# Rebuilding a nanobody's grip on a YceI-like domain, one mutant at a time

The target is a lipid/polyisoprenoid-binding YceI-like domain-containing protein from Actinomycetes, and the sequence used here may be only one domain of it.

Target sequence: MNTTGSNATAIPRLGHYTIDTSRSSIAFTSRHFFNLLPVHGTFGIRAGTVEVAEPLSESSVRVEVDAGSISSGNEQRDAAVRSAKFLDTDRRPLFTFVSERVDTTTVSGTLTACGVERPVSLSIVRSEVAEETFTVRATARIDRTDFGITAARAMAGRVLDLTLEATCVRR

The site is built mostly from strands. One stretch runs from Arg46 to Thr49, a second from Ser60 to Glu64, and a third includes Leu94, Val98, Ser99 and Glu100. His16 sits at one side, and Arg91 and Arg92 lie in a nearby loop. It is a mixed surface: small and greasy patches, serines that can hydrogen-bond, and several charged side chains.

The binder is a nanobody of 116 residues, numbered sequentially along the chain.

Starting nanobody: QVQLVESGGGLVQPRGSLRLSCAASGFTVDSAWMSWYRQAPGKEREMVSTIEPYIDNANYSDSVKGRFTISRDNAKNTVYLHMNSLKPEDTAVYYCNAYFKNRNPWGQGTQVTVSS

Co-folded model of the target and the binder:
């Protein structure tokens, strides 16, 4: 459900922000097409910046995600995900998102993962704004096969629901 | 007008060194994400190194860690890739890339060839 009024999300003070990686994360849940339990996990953010501009559409976002930081609560699964058959994190250590359009509810852009570029839209669902920081929660849905990640364990679904929590500090 | 111009490529012997340059105009390299990518014949373009705006927070692919260094010279508005201990596998066209203000310009590329 979206907010009742349409645009409940606050807009941060103009300027250059860096993502505080110690207070920011990406959570995912994989979906199943059986009665098996979903897989939950996280990726860490390696670095990122947000330029907040006027008009808002001139704002920009770039995020580097540490692909090797996968943590699903199962070390054998995590190691398999890092391996050359899946993410190949030794060769491809980053997922990269760059924005192309920003408005009050949506950040649209390109996600590069596993050498493949695909459009992705992040839905902003909450924003908390302070003088020199803001915290945003955003969501996205990713079909991992769009990135060529087709080797599947029997228990893991194709579609991942992502939740980004980012704390951004004005510089 | 935004432009990125790479230079410094060439033929080099294995274990040799080379410095690539990316001269930028139309924006300030200090305020942009700057990156080097490379593409070998028949392969997909891959990230080599990135560096964050304003600070020296750089990242490298595992294949180049410890051998390559990205840096910027704000006075010359130029980004470098310092390449050491070169291997035949490093043979590729190297591209400079920037990201700023939702723009993602690329340079024309410079060829690096490491003899076998």
């Amino acid at each position: 459900m979206n907010t009742t009024g349409s645009n409940a999300t606050a807009i941060p003070r103009l300027g250059h922000y860096t993502i505080d990686t110690s207070r920011s994360s990406i959570a995912f849940t994989s979906r199943h097409f059986f009665n098996l339990l979903p897989v939950h996990g996280t990726f860490g953010i390696r670095a990122g910046t947000v330029e907040v501009a006027e008009p808002l559409s001139e704002s920009s976002v770039r995020v580097e995600v540490d692909a090797g930081s996968i943590s699903s609560g199962n070390e054998q699964r995590d190691a398999a995900v890092r391996s050359a058959k899946f993410l190949d994190t030794d060769r491809r250590p980053l997922f990269t998102f760059v924005s192309e359009r920003v408005d009050t509810t949506t950040v649209s852009g390109t996600l590069t993962a596993c050498g493949v570029e695909r459009p992705v839209s992040l839905s902003i669902v909450r924003s908390e704004v302070a003088e020199e920081t803001f915290t945003v929660r955003a969501t996205a849905r990713i079909d991992r096969t769009d990135f060529g990640i087709t080797a599947a364990r029997a228990m893991a679904g194709r579609v991942l629901d992502l939740t980004l929590e980012a704390t951004c500090v004005r510089r | 007008q935004v432009q990125l111009v790479e230079s410094g490529g060439g033929l080099v012997q294995p274990r040799g060194s080379l410095r690539l340059s990316c001269a930028a105009s139309g924006f300030t390299v200090d305020s942009a994400w700057m990156s080097w990518y490379r593409q070998a014949p028949g392969k997909e373009r891959e990230m080599v190194s990135t560096i964050e705006p304003y600070i020296d927070n750089a990242n490298y692919s595992d294949s180049v860690k410890g051998r390559f260094t990205i840096s910027r010279d704000n006075a010359k508005n130029t980004v470098y890739l310092h390449m050491n201990s070169l291997k035949p596998e490093d043979t590729a066209v190297y591209y400079c890339n920037a990201y700023f203000k939702n723009r993602n310009p690329w340079g024309q590329g410079t060829q690096v060839t490491v003899s076998s």

In the starting model, Trp33 in CDR1 lay across the target's Ala47, Gly48, Thr49, Arg62 and Glu64. In CDR3, Tyr99 covered Ser60, Val61, Arg62 and Val98, while Asn102 hydrogen-bonded around Ser59 and Ser99. CDR2 added contacts to His16, Arg46 and Thr49.

The structures are computed models, and each mutation's effect was worked out by comparing a structure prediction model's interface scores; nothing was measured. Each mutant was built on the incumbent, the best design so far.

## N59T and Y99V

In simulations of the complex with the target, the N59T/Y99V mutant was predicted to bind far less favorably than the incumbent, which stayed unchanged. Asn59, in CDR2, had hydrogen-bonded to the target's Arg46 and touched Leu94. Tyr99 had covered Ser60, Val61, Arg62 and Val98, with hydrogen bonds to Val61 and Ser99. The model could not place the mutant with confidence, so there were no new contacts to read. Valine has no aromatic ring to spread over that patch, which may have mattered, but the N59T mutation was not tested apart from it.

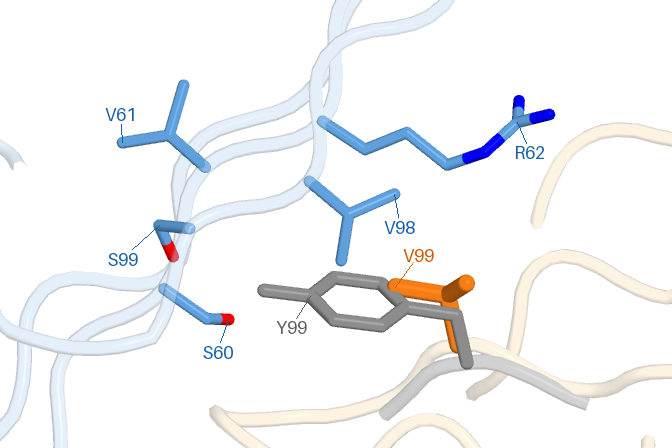
Y99V in CDR3, with the old side chain in gray, the new one in orange and the target's Ser60, Val61, Arg62, Val98 and Ser99 in blue. These views use one predicted model apiece and draw its polar contacts as dashes; some don't hold up in repeat predictions, and the text doesn't count them.

## W33Y and Y99T

The W33Y/Y99T mutant was classified as strongly affinity-reducing, a computed verdict that left the incumbent in place. Trp33 had been the broad CDR1 contact, reaching from the target's Ala47 to Glu64 and hydrogen-bonding to Thr49. Tyr99 had filled the patch around Val61 and Val98. No trustworthy pose emerged for the mutant. Both mutations shrank a large aromatic side chain, so lost coverage is a reasonable guess, though the pair does not show which loss counted for more.

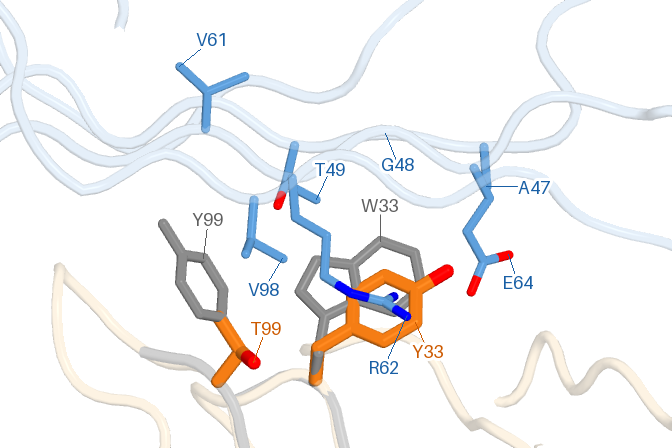
W33Y and Y99T laid onto the earlier design's pose, with the target's Ala47, Gly48, Thr49, Val61, Arg62, Glu64 and Val98.

## Y99W and N102H

Y99W and N102H together probably made no real difference to binding, according to the prediction, and the incumbent was kept. Trp99 still covered the target's Ser60, Val61, Arg62 and Val98, but the hydrogen bonds Tyr99 had made to Val61 and Ser99 were gone. His102 kept Asn102's hydrogen bonds to Ser59 and Ser99 and its contact with Glu100. Elsewhere, the binder's Pro53 gained His16 while Glu52 lost Thr49. The likely reading is that a second aromatic ring could hold the same greasy patch even without the hydrogen bonds.

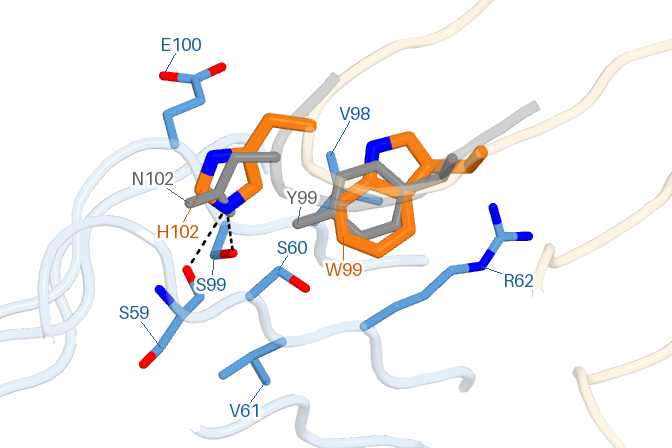
Y99W and N102H in CDR3, with the target's Ser59, Ser60, Val61, Arg62, Val98, Ser99 and Glu100.

## Y54F and K101V

The Y54F/K101V mutant was scored against the incumbent, and its predicted binding was judged far worse, so neither mutation was carried forward. Tyr54, in CDR2, had rested on the target's His16. Lys101, in CDR3, had only grazed Ser60. The mutant's modelled pose was too uncertain to interpret. Y54F removes just a hydroxyl and K101V removes a positive charge, but the earlier contacts were too modest to explain so large a predicted drop.

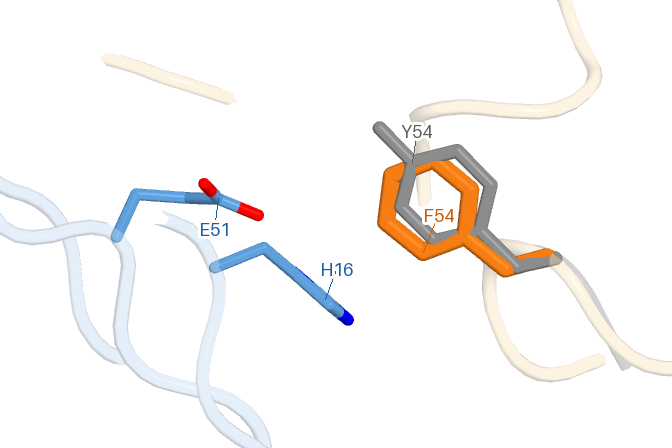
Y54F laid onto the earlier design's pose, with the target's His16 and Glu51.

## S35M and E52L

In simulations of the complex, the S35M/E52L mutant was predicted to bind more favorably than the incumbent, and it became the new one. Ser35, in CDR1, had scarcely met the target's Arg62; Met35 lay firmly against it. Leu52 kept the contact that Glu52 had made with Thr49. Around them, the binder's Glu44 gained a salt bridge to Arg91 and Pro53 gained His16, while Met47 lost Pro93 and the hydrogen bonds from Thr50 to Glu64 and from Asn59 to Arg46 disappeared. Methionine's greater size plausibly helped at position 35, but the two mutations came together and the credit cannot be divided.

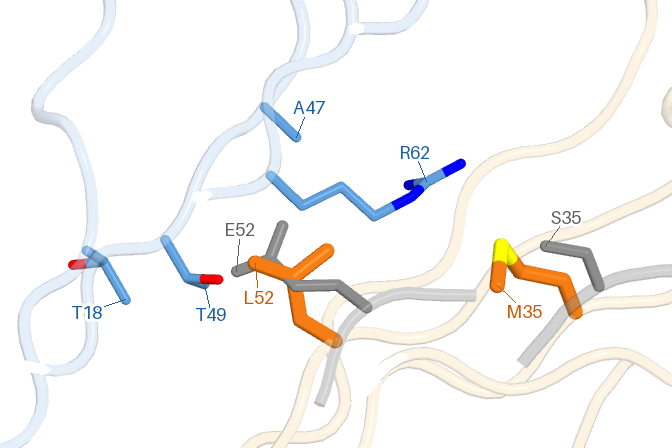
S35M and E52L, with the target's Thr18, Ala47, Thr49 and Arg62.

## T50L and Y54H

The T50L/Y54H mutant was classified as strongly affinity-reducing by the model, and the incumbent carried on. Thr50 had been at the fringe of the target's Arg46 and Glu64, and Tyr54 still rested on His16. Nothing reliable could be read from the mutant's pose. Leucine is a nonpolar side chain beside two charged ones, which may be a poor match, but Y54H could equally have been responsible.

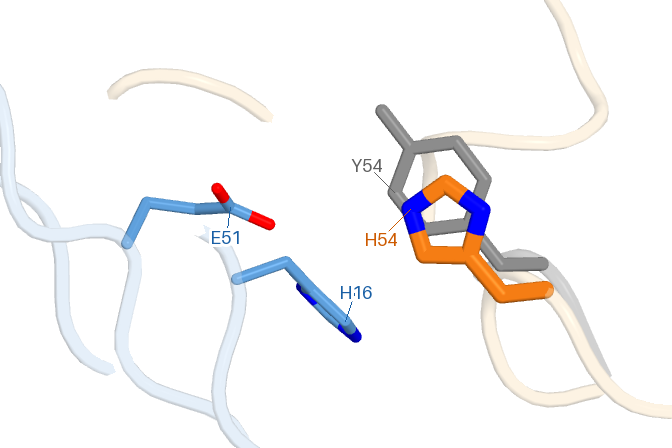
Y54H in CDR2, with the target's His16 and Glu51.

## Y99R and N102S

Y99R and N102S together probably impaired binding badly, on the model's estimate, and the incumbent was retained. Tyr99 had covered the patch from Ser60 to Val98, with hydrogen bonds to Val61 and Ser99. Asn102 had hydrogen-bonded to the backbone of Ser59 and to Ser99. The prediction gave no dependable placement for the replacements. Y99R would set a positive charge where the neighbors include the target's own Arg62, a likely source of trouble, though N102S may have contributed.

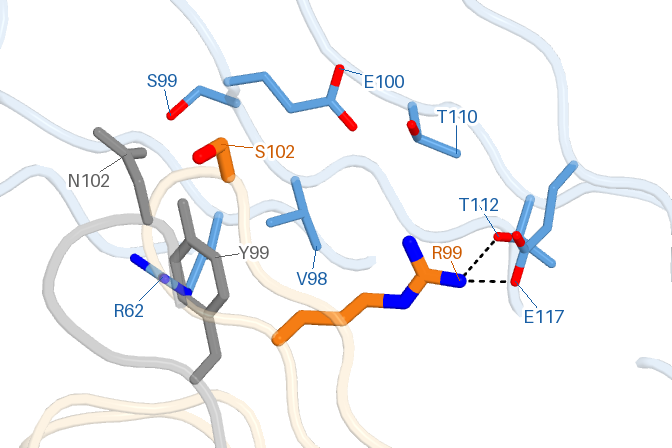
Y99R and N102S in CDR3, with the target's Arg62, Val98, Ser99, Glu100, Thr110, Thr112 and Glu117.

## N59S and Y99F

The N59S/Y99F mutant was scored against the incumbent, and its predicted binding was judged better, so both mutations were carried forward. Phe99 covered the same Ser60, Val61, Arg62 and Val98 as Tyr99 had, without the hydrogen bonds to Val61 and Ser99. Ser59 only skimmed the target's Arg46, where Asn59 had made fuller contact, and Leu52 lost its hold on Thr49. The contacts show more losses than gains, so they do not explain the improvement; they suggest only that the ring at position 99 mattered more than its hydroxyl.

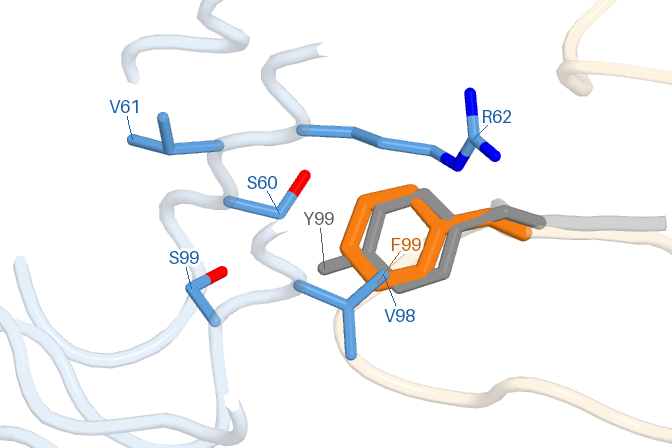
Y99F in CDR3, with the target's Ser60, Val61, Arg62, Val98 and Ser99.

## L52E and Y54D

In simulations of the complex, the L52E/Y54D mutant was predicted to bind far less favorably than the incumbent, which stood. Leu52 had by then only a slight contact with the target's Thr49, while Tyr54 rested on His16. The mutant yielded no pose worth trusting. Position 52 had held glutamate in the starting design, so Y54D, which swaps an aromatic ring for a small charged group, looks the likelier problem. That remains an inference, since the pair was never split.

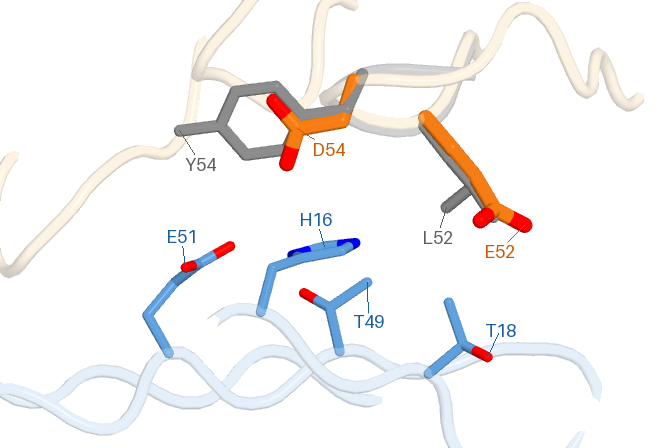
L52E and Y54D laid onto the earlier design's pose, with the target's His16, Thr18, Thr49 and Glu51.

## I55S and S59N

The I55S/S59N mutant was classified as affinity-enhancing, again a prediction, and it became the incumbent. Position 55, in CDR2, had no steady contact with the target either before or after the mutation. At position 59, asparagine returned and recovered the fuller contact with the target's Arg46 that serine had lacked. The larger polar side chain may have helped, but a contribution from I55S cannot be excluded.

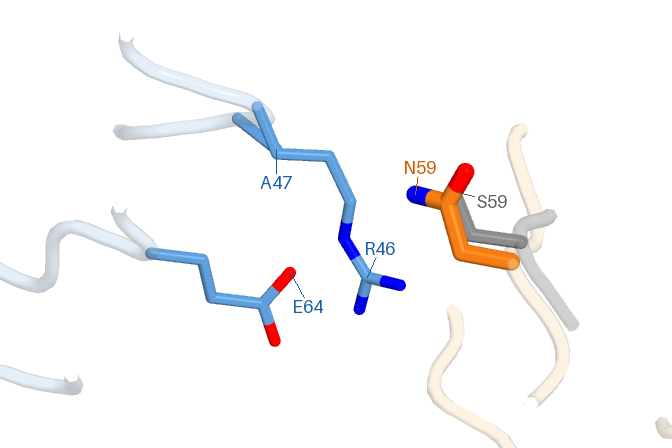
S59N in CDR2, with the target's Arg46, Ala47 and Glu64.

## P53N and N102S

P53N and N102S together probably impaired binding severely, by the model's reckoning, and the incumbent was unchanged. Pro53 had sat against the target's His16. Asn102 had hydrogen-bonded to the backbone of Ser59 and to Ser99, and had touched Ser60 and Glu100. The modelled mutant was left without a confident position. Serine is shorter than asparagine and may not span the same neighbors, but P53N changed at the same time.

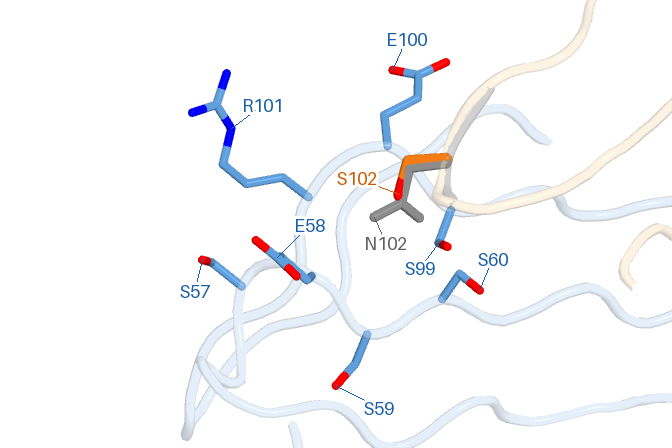
N102S laid onto the earlier design's pose, with the target's Ser57, Glu58, Ser59, Ser60, Ser99, Glu100 and Arg101.

## N59E and F99A

The N59E/F99A mutant was scored against the incumbent, and its predicted binding was judged far worse, so the incumbent remained. Asn59 had lain against the target's Arg46, and Phe99 had covered Ser60, Val61, Arg62 and Val98. The model was unsure where the mutant belonged. A glutamate near Arg46 sounds favorable on charge alone, so the loss of the aromatic ring in F99A is the more natural suspect, though unproven.

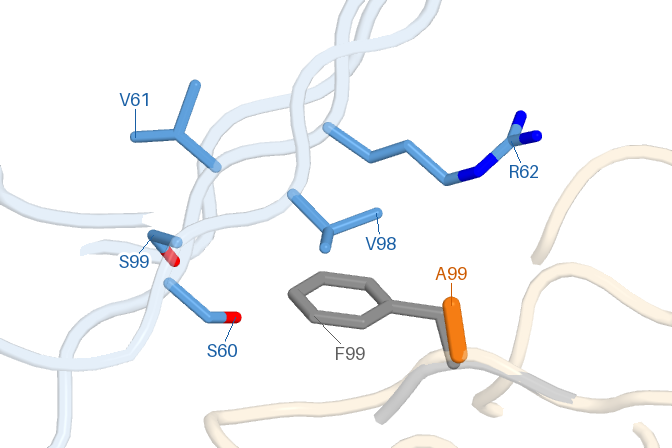
F99A laid onto the earlier design's pose, with the target's Ser60, Val61, Arg62, Val98 and Ser99.

## M35I and F99M

In simulations of the complex, the M35I/F99M mutant was predicted to bind far less favorably than the incumbent, and neither mutation was kept. Met35 had been pressed against the target's Arg62, and Phe99 had covered the neighboring patch. No pose for the mutant earned confidence. Methionine is greasy but not aromatic, so F99M may have failed for want of a ring; M35I was not tested alone.

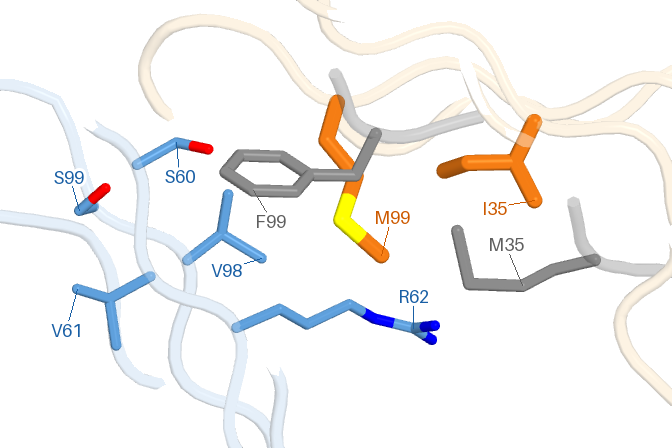
M35I and F99M, with the target's Ser60, Val61, Arg62, Val98 and Ser99.

## Y54H and K101L

The Y54H/K101L mutant was classified as strongly affinity-reducing in the computed comparison, and the incumbent held. Tyr54 had rested on the target's His16, and Lys101 had made only marginal contact with Ser60. The replacements could not be placed reliably. Histidine is smaller than tyrosine and leucine lacks lysine's charge, but the known contacts do not say which change did the damage.

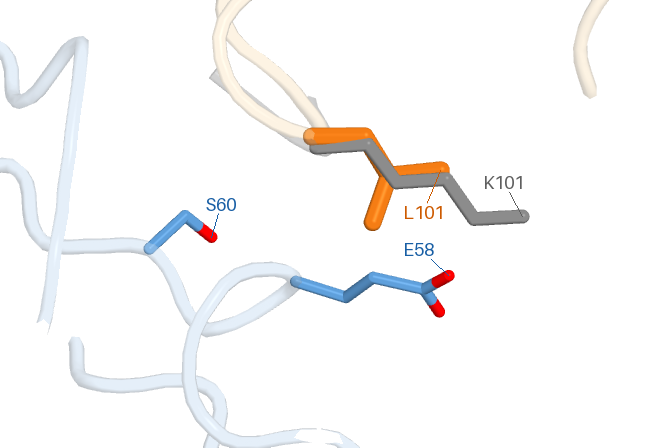
K101L laid onto the earlier design's pose, with the target's Glu58 and Ser60.

## N59R and K101Y

N59R and K101Y together probably impaired binding greatly, as predicted, and the incumbent was not replaced. Asn59 had lain against the target's Arg46, and Lys101 had stayed at the edge of Ser60. The mutant gave no clear pose. N59R would bring a positive charge toward Arg46, a plausible source of repulsion, but K101Y was present too.

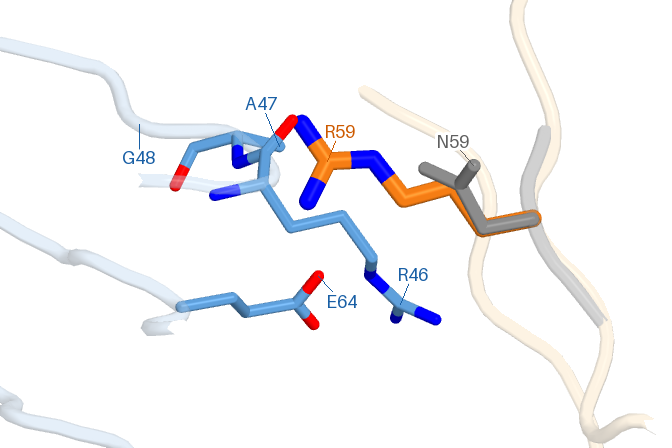
N59R laid onto the earlier design's pose, with the target's Arg46, Ala47, Gly48 and Glu64.

## The best design

The overall best was the I55S/S59N mutant. Compared with the starting nanobody it carried S35M, E52L, I55S and Y99F, with asparagine back at position 59. It was predicted to bind far better than the start, in a confidently modelled pose.

Best nanobody: QVQLVESGGGLVQPRGSLRLSCAASGFTVDSAWMMWYRQAPGKEREMVSTILPYSDNANYSDSVKGRFTISRDNAKNTVYLHMNSLKPEDTAVYYCNAFFKNRNPWGQGTQVTVSS

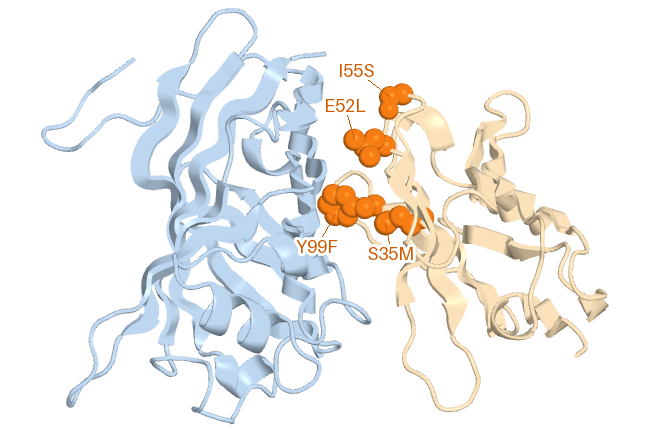
The whole final complex, with the target in pale blue, the binder in pale orange and the side chains that differ from the start as orange spheres.

## What this target wants from a binder

The predictions favor an aromatic side chain at position 99, over the target's Ser60, Val61, Arg62 and Val98. Phenylalanine was in the best design and tryptophan held level with tyrosine, whereas valine, threonine, arginine, alanine and methionine all appeared in mutants that fell far behind, each time with a partner mutation.

Trp33 is best left as the wide CDR1 contact, since its one replacement, tyrosine, came in a failed pair. Beside it, methionine at position 35 suits Arg62, though its benefit was never separated from that of E52L. Leucine at position 52 is acceptable near Thr49.

At position 102, a polar side chain that can hydrogen-bond around Ser59 and Ser99 looks right: asparagine served well and histidine was tolerated, while serine was in two failed pairs. Position 59 favors a modest, uncharged polar residue near Arg46. Asparagine is the safest choice, and both charged replacements came in losing mutants.

Tyr54, against His16, and Lys101, near Ser60, are best kept. Every mutant that altered either was predicted to be far worse, although neither was ever changed alone. Thr50 and Pro53 deserve similar caution, each having been changed once, in a failed pair. Above all, the predictions advise against giving up the aromatic ring at position 99 or putting a positive charge there.